User: The target is a periplasmic heavy metal sensor from Alphaproteobacteria.

Target sequence: MTEDQRTRVQELHAAMQAEAIPLGERLITQETDLDRQFATKAVTPVSLQAATAEIGATQAALRLAHLRYHLSTLDVLTPEQGRRYGELRGYQASGGHGHGHKGHH

Starting nanobody, numbered sequentially along the chain: QVQLVETGGGLVQAGGSLRLSCAASGNISSILEMGWYRQAPGKQRELVAAIFYSGSTNYADSVQGRFTISRDNAKNAVYLQMNSLTPEDTAVYFCNAIGFGKDSLWSLFNYWGQGTQVTVSS

Folding the sequences together gives this model.
Amino acid sequence: MTEDQRTRVQELHAAMQAEAIPLGERLITQETDLDRQFATKAVTPVSLQAATAEIGATQAALRLAHLRYHLSTLDVLTPEQGRRYGELRGYQASGGHGHGHKGHH
Amino acid sequence: QVQLVETGGGLVQAGGSLRLSCAASGNISSILEMGWYRQAPGKQRELVAAIFYSGSTNYADSVQGRFTISRDNAKNAVYLQMNSLTPEDTAVYFCNAIGFGKDSLWSLFNYWGQGTQVTVSS
């Protein structure tokens, strides 16, 4: 990467982190609350549905924040650099727990 | 990979103090939460204290007011100041970190240290 490209990508990464950190903290809080509901036997079918919906929305927002960063990074790079970036960022089947073979975009 | 290295455990008399330290290194974009858990023989591992990147803290009731958690975000380090120790605080203390790796798109890593022994004698 050129010096200008490196600076621009670092700025995009910082902006993504500023968005993702509060979402990640919210996700940790939501998962902890759901675990507590089970541990105290306070969980009901209604509370479970609500908790899982909120967790799902937070996860979707996190994925959007990361994927938006990747799209913006690709706009900074040449097509050849973009192919190399995709390989290094782990758009490969084994990149995650049971989801590594699907759905990474 | 992320590695967590704990230091500061040991033997101390009841009423004494210890300070635990843990530093994270490796494939890290950001660490959202760092914390300390403990496990006494025959017991399940339990939360002692945790701190978010933002500085928000959570303490187990049994340590509230006696223990203080803090972190240094630039060093990816977490610290636990343990005051007024009692024999009931005797356990292996584990550092934990939850965050984003450099290769992760949206999934959180969750890594544990190997543990450091804290023994409080009467």
């Amino acid at each position: 990467m050129t010096e200008d490209q490196r600076t621009r990508v670092q700025e995009l990464h910082a902006a993504m982190q500023a968005e993702a950190i509060p979402l990640g903290e919210r996700l940790i809080t939501q998962e902890t609350d759901l675990d507590r509901q089970f541990a105290t036997k306070a969980v009901t079918p209604v509370s479970l549905q609500a908790a899982t919906a909120e967790i799902g929305a937070t996860q979707a927002a996190l994925r959007l924040a990361h994927l938006r960063y990747h799209l913006s990074t690709l706009d900074v790079l040449t097509p050849e650099q973009g192919r190399r970036y995709g390989e290094l960022r782990g758009y490969q089947a084994s990149g995650g727990h049971g989801h590594g073979h699907k759905g990474h975009h | 990979q992320v590695q967590l290295v704990e230091t500061g455990g040991g033997l101390v008399q009841a009423g004494g103090s210890l300070r635990l330290s843990c530093a994270a290194s490796g494939n890290i974009s950001s660490i959202l939460e760092m914390g300390w858990y403990r496990q006494a023989p025959g017991k399940q591992r339990e939360l002692v204290a945790a701190i978010f990147y933002s500085g928000s803290t959570n303490y187990a009731d049994s340590v509230q007011g006696r223990f203080t958690i803090s972190r240094d975000n630039a060093k990816n380090a977490v610290y636990l100041q343990m005051n007024s120790l009692t024999p009931e605080d005797t356990a292996v203390y584990f550092c934990n970190a939850i965050g984003f790796g450099k290769d992760s798109l949206w999934s959180l890593f969750n890594y544990w240290g190997q543990g450091t022994q804290v023994t409080v004698s009467s």

Expert: Every structure and outcome here is a computed prediction, with nothing measured in a lab.

User: Can I order the nanobody with F52->E and S104->Y without worrying about losing binding?

Expert: No, predicted binding drops sharply, and no reliable complex emerges. F52 in CDR2 rests against target E25 and I28, while S104 in CDR3 has no stable partner. A glutamate at 52 could lose that packing and repel E25, though the tyrosine may also contribute. The starting design remains the baseline.

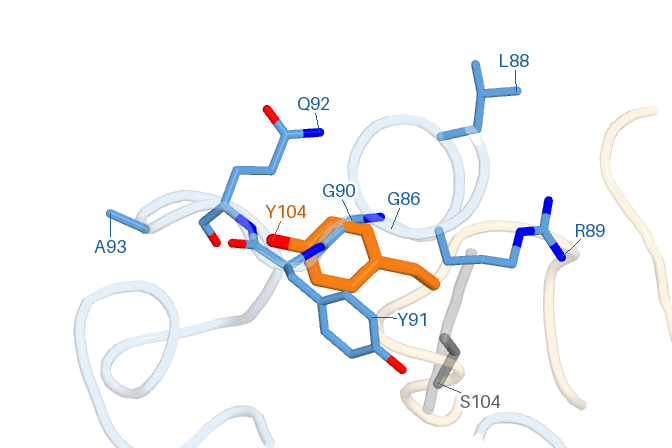
S104->Y overlaid on the earlier pose near target R89 and Y91, with the old side chain gray, the new one orange and target residues blue. Each close-up shows one of several predicted models, with close polar atoms joined by dashes; the discussion ignores those that don't recur across predictions.

User: Does S54->R with S107->R compromise binding relative to the baseline?

Expert: No, it's a predicted improvement, and this mutant becomes the baseline. S54 hydrogen-bonds to target E25. Arginine keeps the backbone bond, adds a salt bridge to E25 and lies along target I21 and P22. Position 107 has no lasting contact before or after, so R54 is the likelier cause.

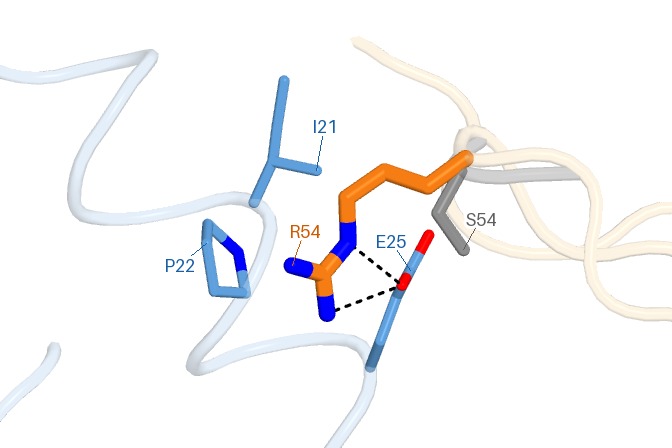
S54->R with target I21, P22 and E25.

User: How would binding shift if the binder took on R54->V and W106->V?

Expert: It would likely weaken greatly, with no dependable pose. Valine cannot form R54's salt bridge, and it is much smaller than W106, which covers target L62, R63 and H66. Either loss could be responsible.

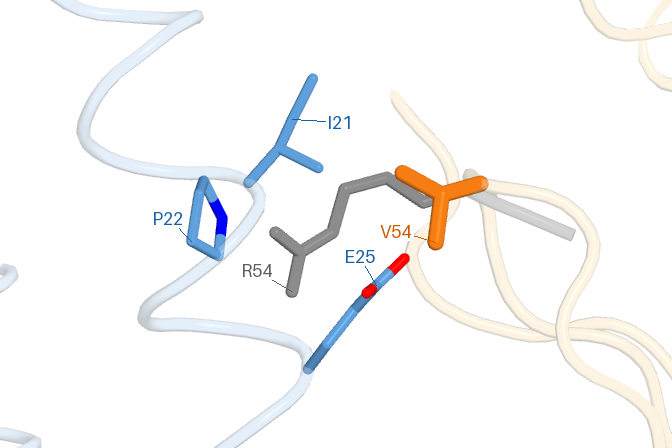
R54->V overlaid on the earlier pose, with target I21, P22 and E25.

User: Can I safely order F52->L, R54->K, I98->V and F100->M together?

Expert: No, expected binding falls steeply, and the model cannot place the binder with confidence. Each swap is conservative, but all alter contacts: F52 and I98 meet target I28, R54 pairs with E25, and F100 touches A20 and L62. Small losses of fit may add up.

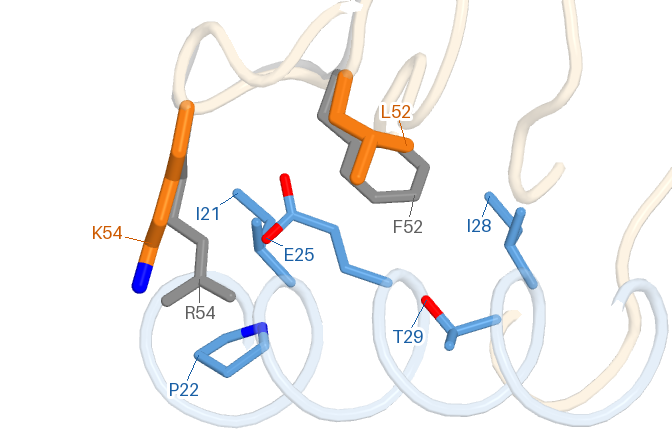
R54->K and F52->L with target I21, P22, E25, I28 and T29.

User: Does Y53->W with L105->A compromise binding?

Expert: Yes, severely in the prediction, which leaves the pose uncertain. Y53 leans on target I21 and bonds to E25 through its backbone, while L105 sits against target M16 and H66. Tryptophan may crowd the first site, or alanine may underfill the second.

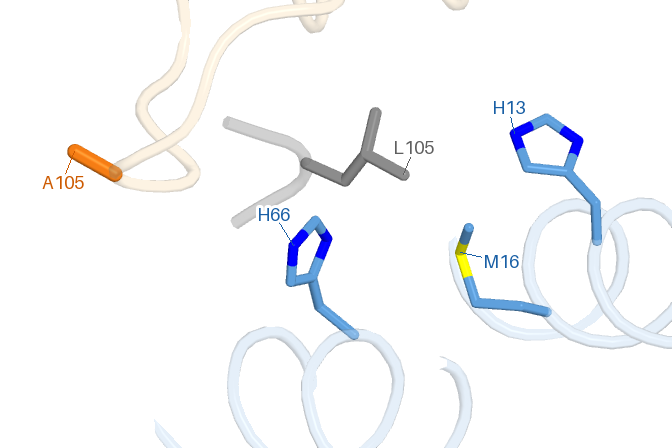
L105->A overlaid on the earlier pose, with target H13, M16 and H66.

User: How would binding shift with E33->A and F100->L?

Expert: It would probably not shift, so the baseline stays. A33 only grazes target I28, which E33 packed against, and L100 keeps target L62 but loses A20. Binder L108 picks up I28, while S29 loses its hydrogen bond to target Q17 and L32 loses E25. The glutamate at 33 and the ring at 100 both appear dispensable.

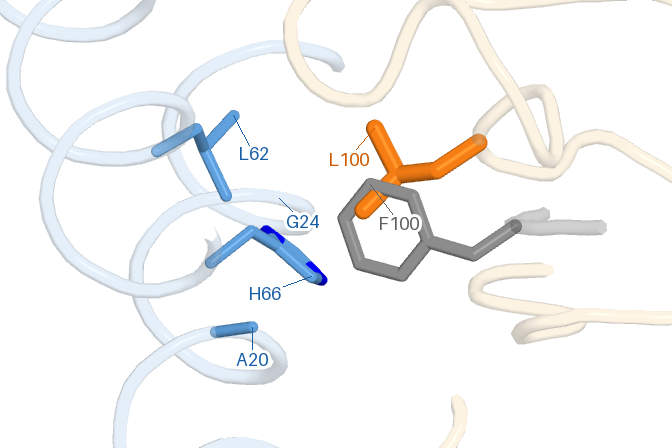
F100->L with target A20, G24, L62 and H66.

User: Can I order F52->I with L105->V without losing binding?

Expert: No, binding likely drops a long way. I52 gives up target I28 and only brushes E25, and V105 keeps target H66 but loses M16. Binder S30 gains a hydrogen bond to Q17, but L32 and Y53 lose their hold on E25, and R54 leaves I21. The phenylalanine may help seat its neighbors as well as itself.

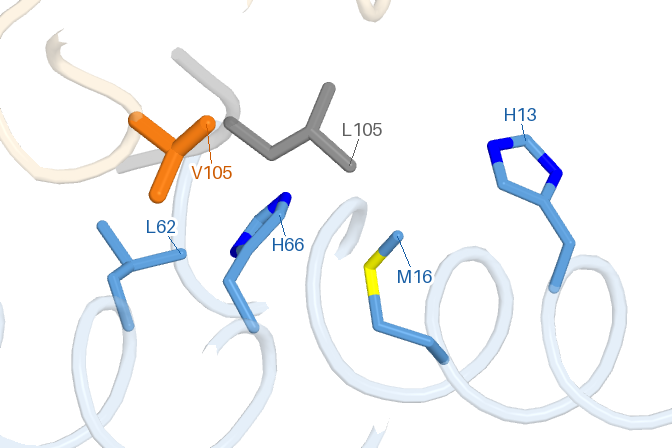
L105->V with target H13, M16, L62 and H66.

User: Does combining R54->S, F100->Y, L105->P and W106->F compromise binding?

Expert: Yes, the predicted loss is large, and no trustworthy pose remains. Serine gives back the salt bridge to target E25, while the CDR3 mutations alter residues facing target M16, A20, L62 and H66. The starting design docks with S54, so that reversal alone is an unlikely explanation. Proline may distort the loop, but its effect isn't isolated.

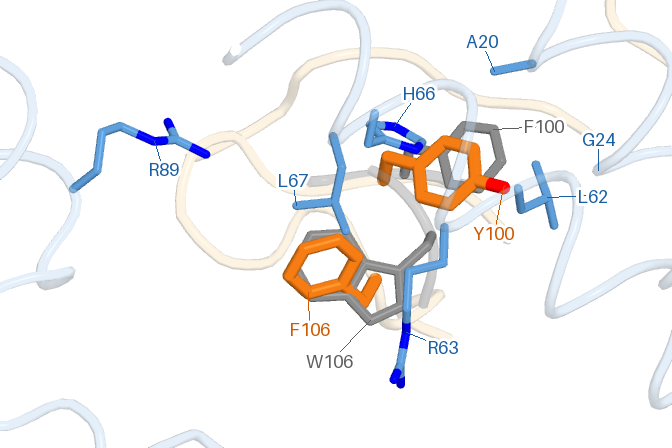
W106->F and F100->Y with target A20, L62, R63 and H66.

User: How would binding shift if CDR1 took on S29->I and S30->V?

Expert: It would probably strengthen, and both mutations join the baseline. I29 replaces serine's hydrogen bond to target Q17 with packing against the same residue. V30 settles onto target I21, which S30 only skimmed. Burying more nonpolar surface along this helix plausibly outweighs an exposed hydrogen bond.

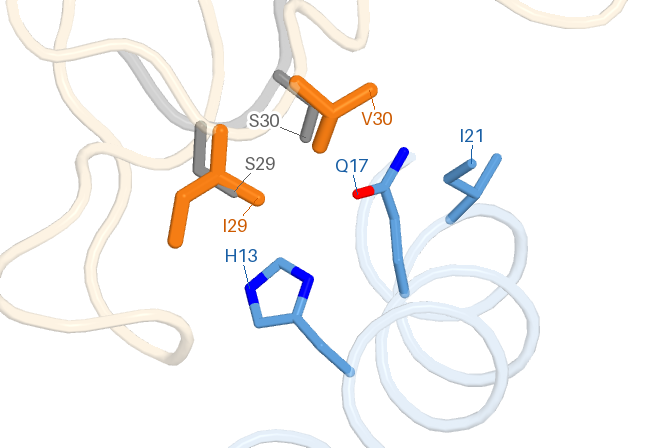
S29->I and S30->V with target H13, Q17 and I21.

User: Can I order R54->N with K102->R and expect to keep binding?

Expert: No, predicted binding falls sharply. Short, neutral N54 keeps none of arginine's contacts with target I21, P22 and E25. Position 102 merely trades a faint touch on target R89 for one on H66. The binder shifts, with I29 reaching M16 and L108 reaching I28, but E33 and F52 come off the target. This suggests R54 helps anchor CDR2.

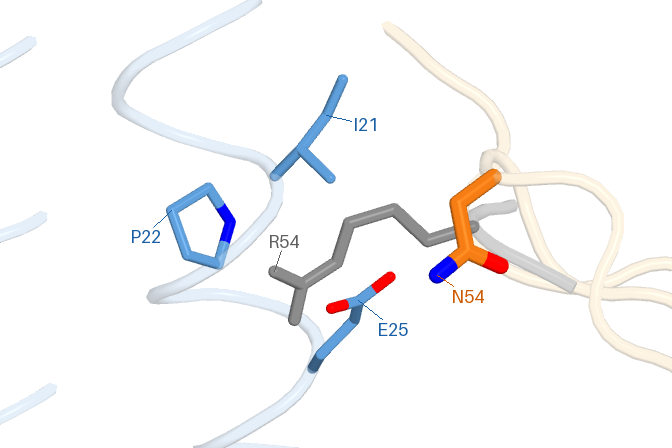
R54->N with target I21, P22 and E25.

User: Does I31->V with W106->F compromise binding?

Expert: No, it's predicted to match the baseline, which stays as it is. Position 31 makes no consistent contact either way. W106 lies against target L62, R63, H66 and L67, whereas F106 only grazes Q59 and R63. The contacts don't explain why so little changes, but tryptophan is apparently not essential.

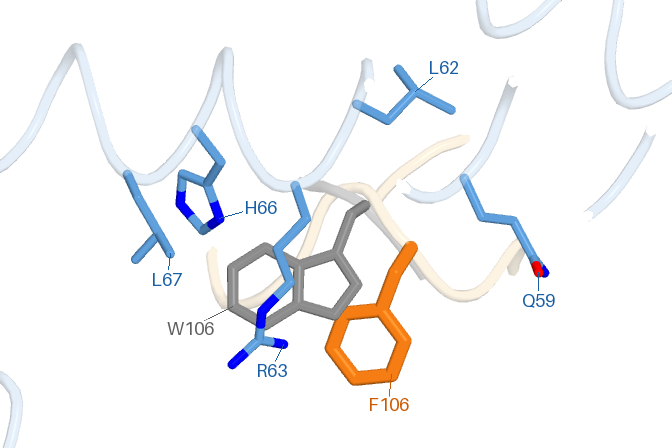
W106->F with target Q59, L62, R63, H66 and L67.

User: How would binding shift with F52->R and R54->I?

Expert: It would likely weaken. R52 takes over the salt bridge to target E25, keeps contact with I28 and hydrogen-bonds to T29, but I54 finds no stable partner. The pose moves, bringing binder L108 onto target G24 and pulling Y53 off I21 and E25. A salt bridge from 52 seems not to replace the whole CDR2 arrangement.

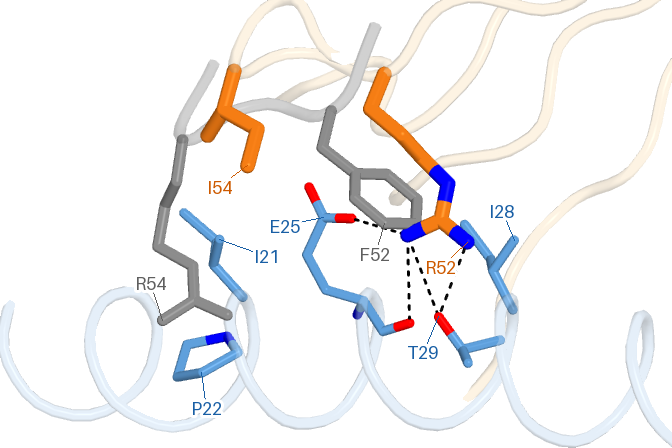
F52->R and R54->I with target I21, P22, E25, I28 and T29.

User: Can I order F52->D with L105->Q without worrying about binding?

Expert: No, a large drop is predicted. D52 loses target E25 and I28, and Q105 keeps only a slight touch on target H66, where leucine packed and made a backbone hydrogen bond. Binder E33, Y53 and R54 also lose contacts. As with glutamate at 52, an acid near E25 is a plausible culprit.

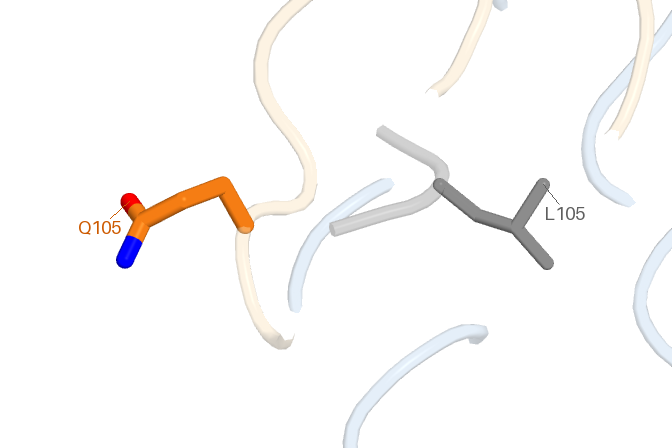
L105->Q, with the old binder overlaid on the new pose and no target residue close enough to draw.

User: Does F100->I with L108->G compromise binding?

Expert: Yes, heavily according to the model, which finds no convincing pose. In this baseline F100 meets target G24 and L62, and L108 meets L27. Glycine removes that last hydrophobic contact and may loosen CDR3. Leucine is tolerated at 100, which casts suspicion on G108, though isoleucine's different branching could matter too.

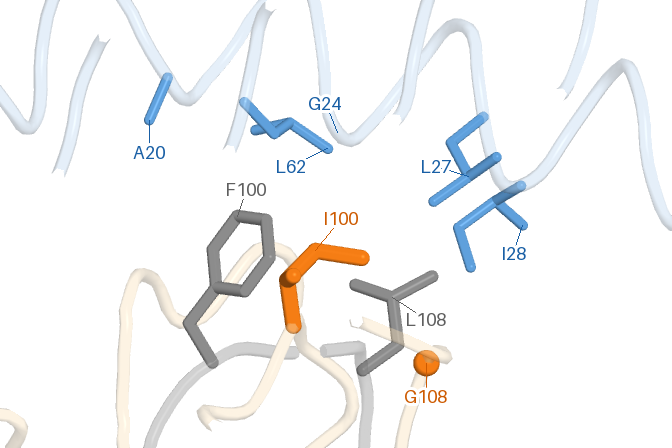
F100->I and L108->G with target G24, L27, I28 and L62.

User: How would binding shift with F100->Y and L105->I?

Expert: It would probably weaken. Y100 keeps target L62 but loses G24. I105 loses the backbone bond to target H66 and only brushes H66, H70 and R89, while binder W106 slips off L62. The added hydroxyl or the branching next to the backbone may unseat the loop.

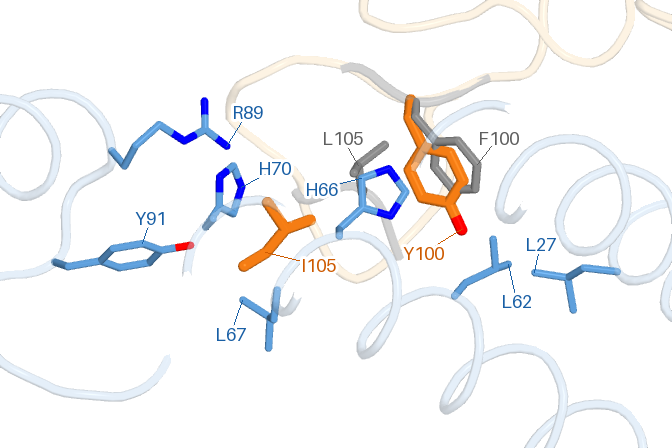
L105->I and F100->Y, with the old binder overlaid on the new pose, near target L27, L62, H66, H70 and R89.

User: Can I order R54->Y with L108->G without losing binding?

Expert: No, expected binding drops steeply, and the docking becomes unreliable. Tyrosine cannot replace arginine's charge pairing with target E25, and glycine has no side chain to offer target L27. Both mutants containing G108 fare badly, although neither tests it alone.

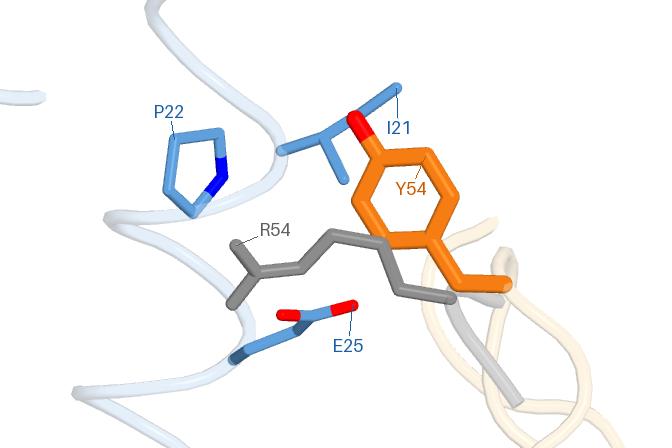
R54->Y with target I21, P22 and E25.

User: Does the set I29->V, F52->L, D103->L and L105->A compromise binding?

Expert: Yes, it's predicted to bind less well. V29 swaps packing on target Q17 for a backbone hydrogen bond, and L103 gains target R89, where aspartate had no steady partner. L52 still meets E25 and I28, and A105 keeps both interactions with H66. The contacts don't explain the decline, though smaller side chains may bury less surface.

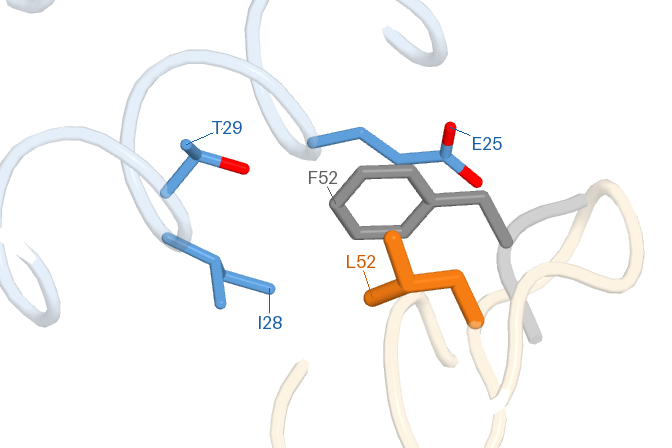
F52->L with target E25, I28 and T29.

User: How would binding shift with F100->L, K102->N, S104->P and W106->F?

Expert: It would probably strengthen, making this mutant the baseline. F106 keeps target L62 and H66, trades R63 and L67 for M16 and A20, and adds a backbone hydrogen bond to Q59. L100 recedes to light contact with A20 and L62, N102 grazes R89 as lysine did, and P104 just reaches R63. Binder I29 gains M16, and V30 gains Q17.

F100->L and W106->F each appear earlier in a neutral mutant, so the gain may need the combination. Perhaps the smaller leucine makes room for F106 while proline shapes the loop.

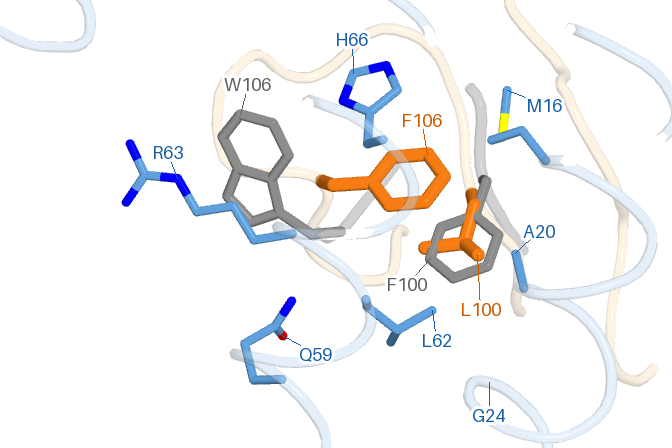
W106->F and F100->L with target M16, A20, Q59, L62, R63 and H66.

User: Which design is best overall?

Expert: That last mutant, which is predicted to bind far better than the start and has a confidently modelled interface. It carries S29->I, S30->V, S54->R, F100->L, K102->N, S104->P, W106->F and S107->R.

Final sequence: QVQLVETGGGLVQAGGSLRLSCAASGNIIVILEMGWYRQAPGKQRELVAAIFYRGSTNYADSVQGRFTISRDNAKNAVYLQMNSLTPEDTAVYFCNAIGLGNDPLFRLFNYWGQGTQVTVSS

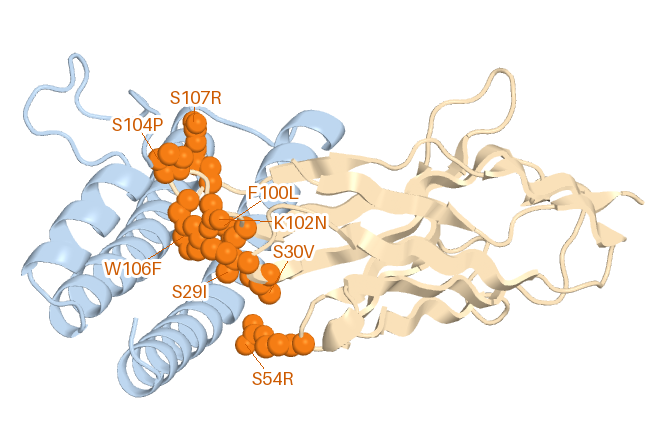
The whole final complex, with the target pale blue, the binder pale orange and side chains that differ from the start as orange spheres.

User: What does this target want from a binder?

Expert: The predictions favor nonpolar coverage of the target helix from M16 to I28, with a positive charge at target E25. In CDR1, that means hydrophobic I29 and V30 against M16, Q17 and I21, and L32 spanning I21 to I28. In CDR2, they favor aromatic F52 over E25 and I28, Y53 against I21, and R54 for both its length and its salt bridge.

In CDR3, I98 and L108 supply aliphatic contacts to target I28 and L27, while F106 sits between M16, A20, L62 and H66, alongside the L100, N102 and P104 it arrives with. L105 is worth keeping because every mutant replacing it scores worse, although it is not a main contact in the final complex.

The predictions argue against replacing F52, especially with an acid, giving up R54, or putting glycine at 108. Because every mutant combines mutations, these preferences for individual positions remain inferences.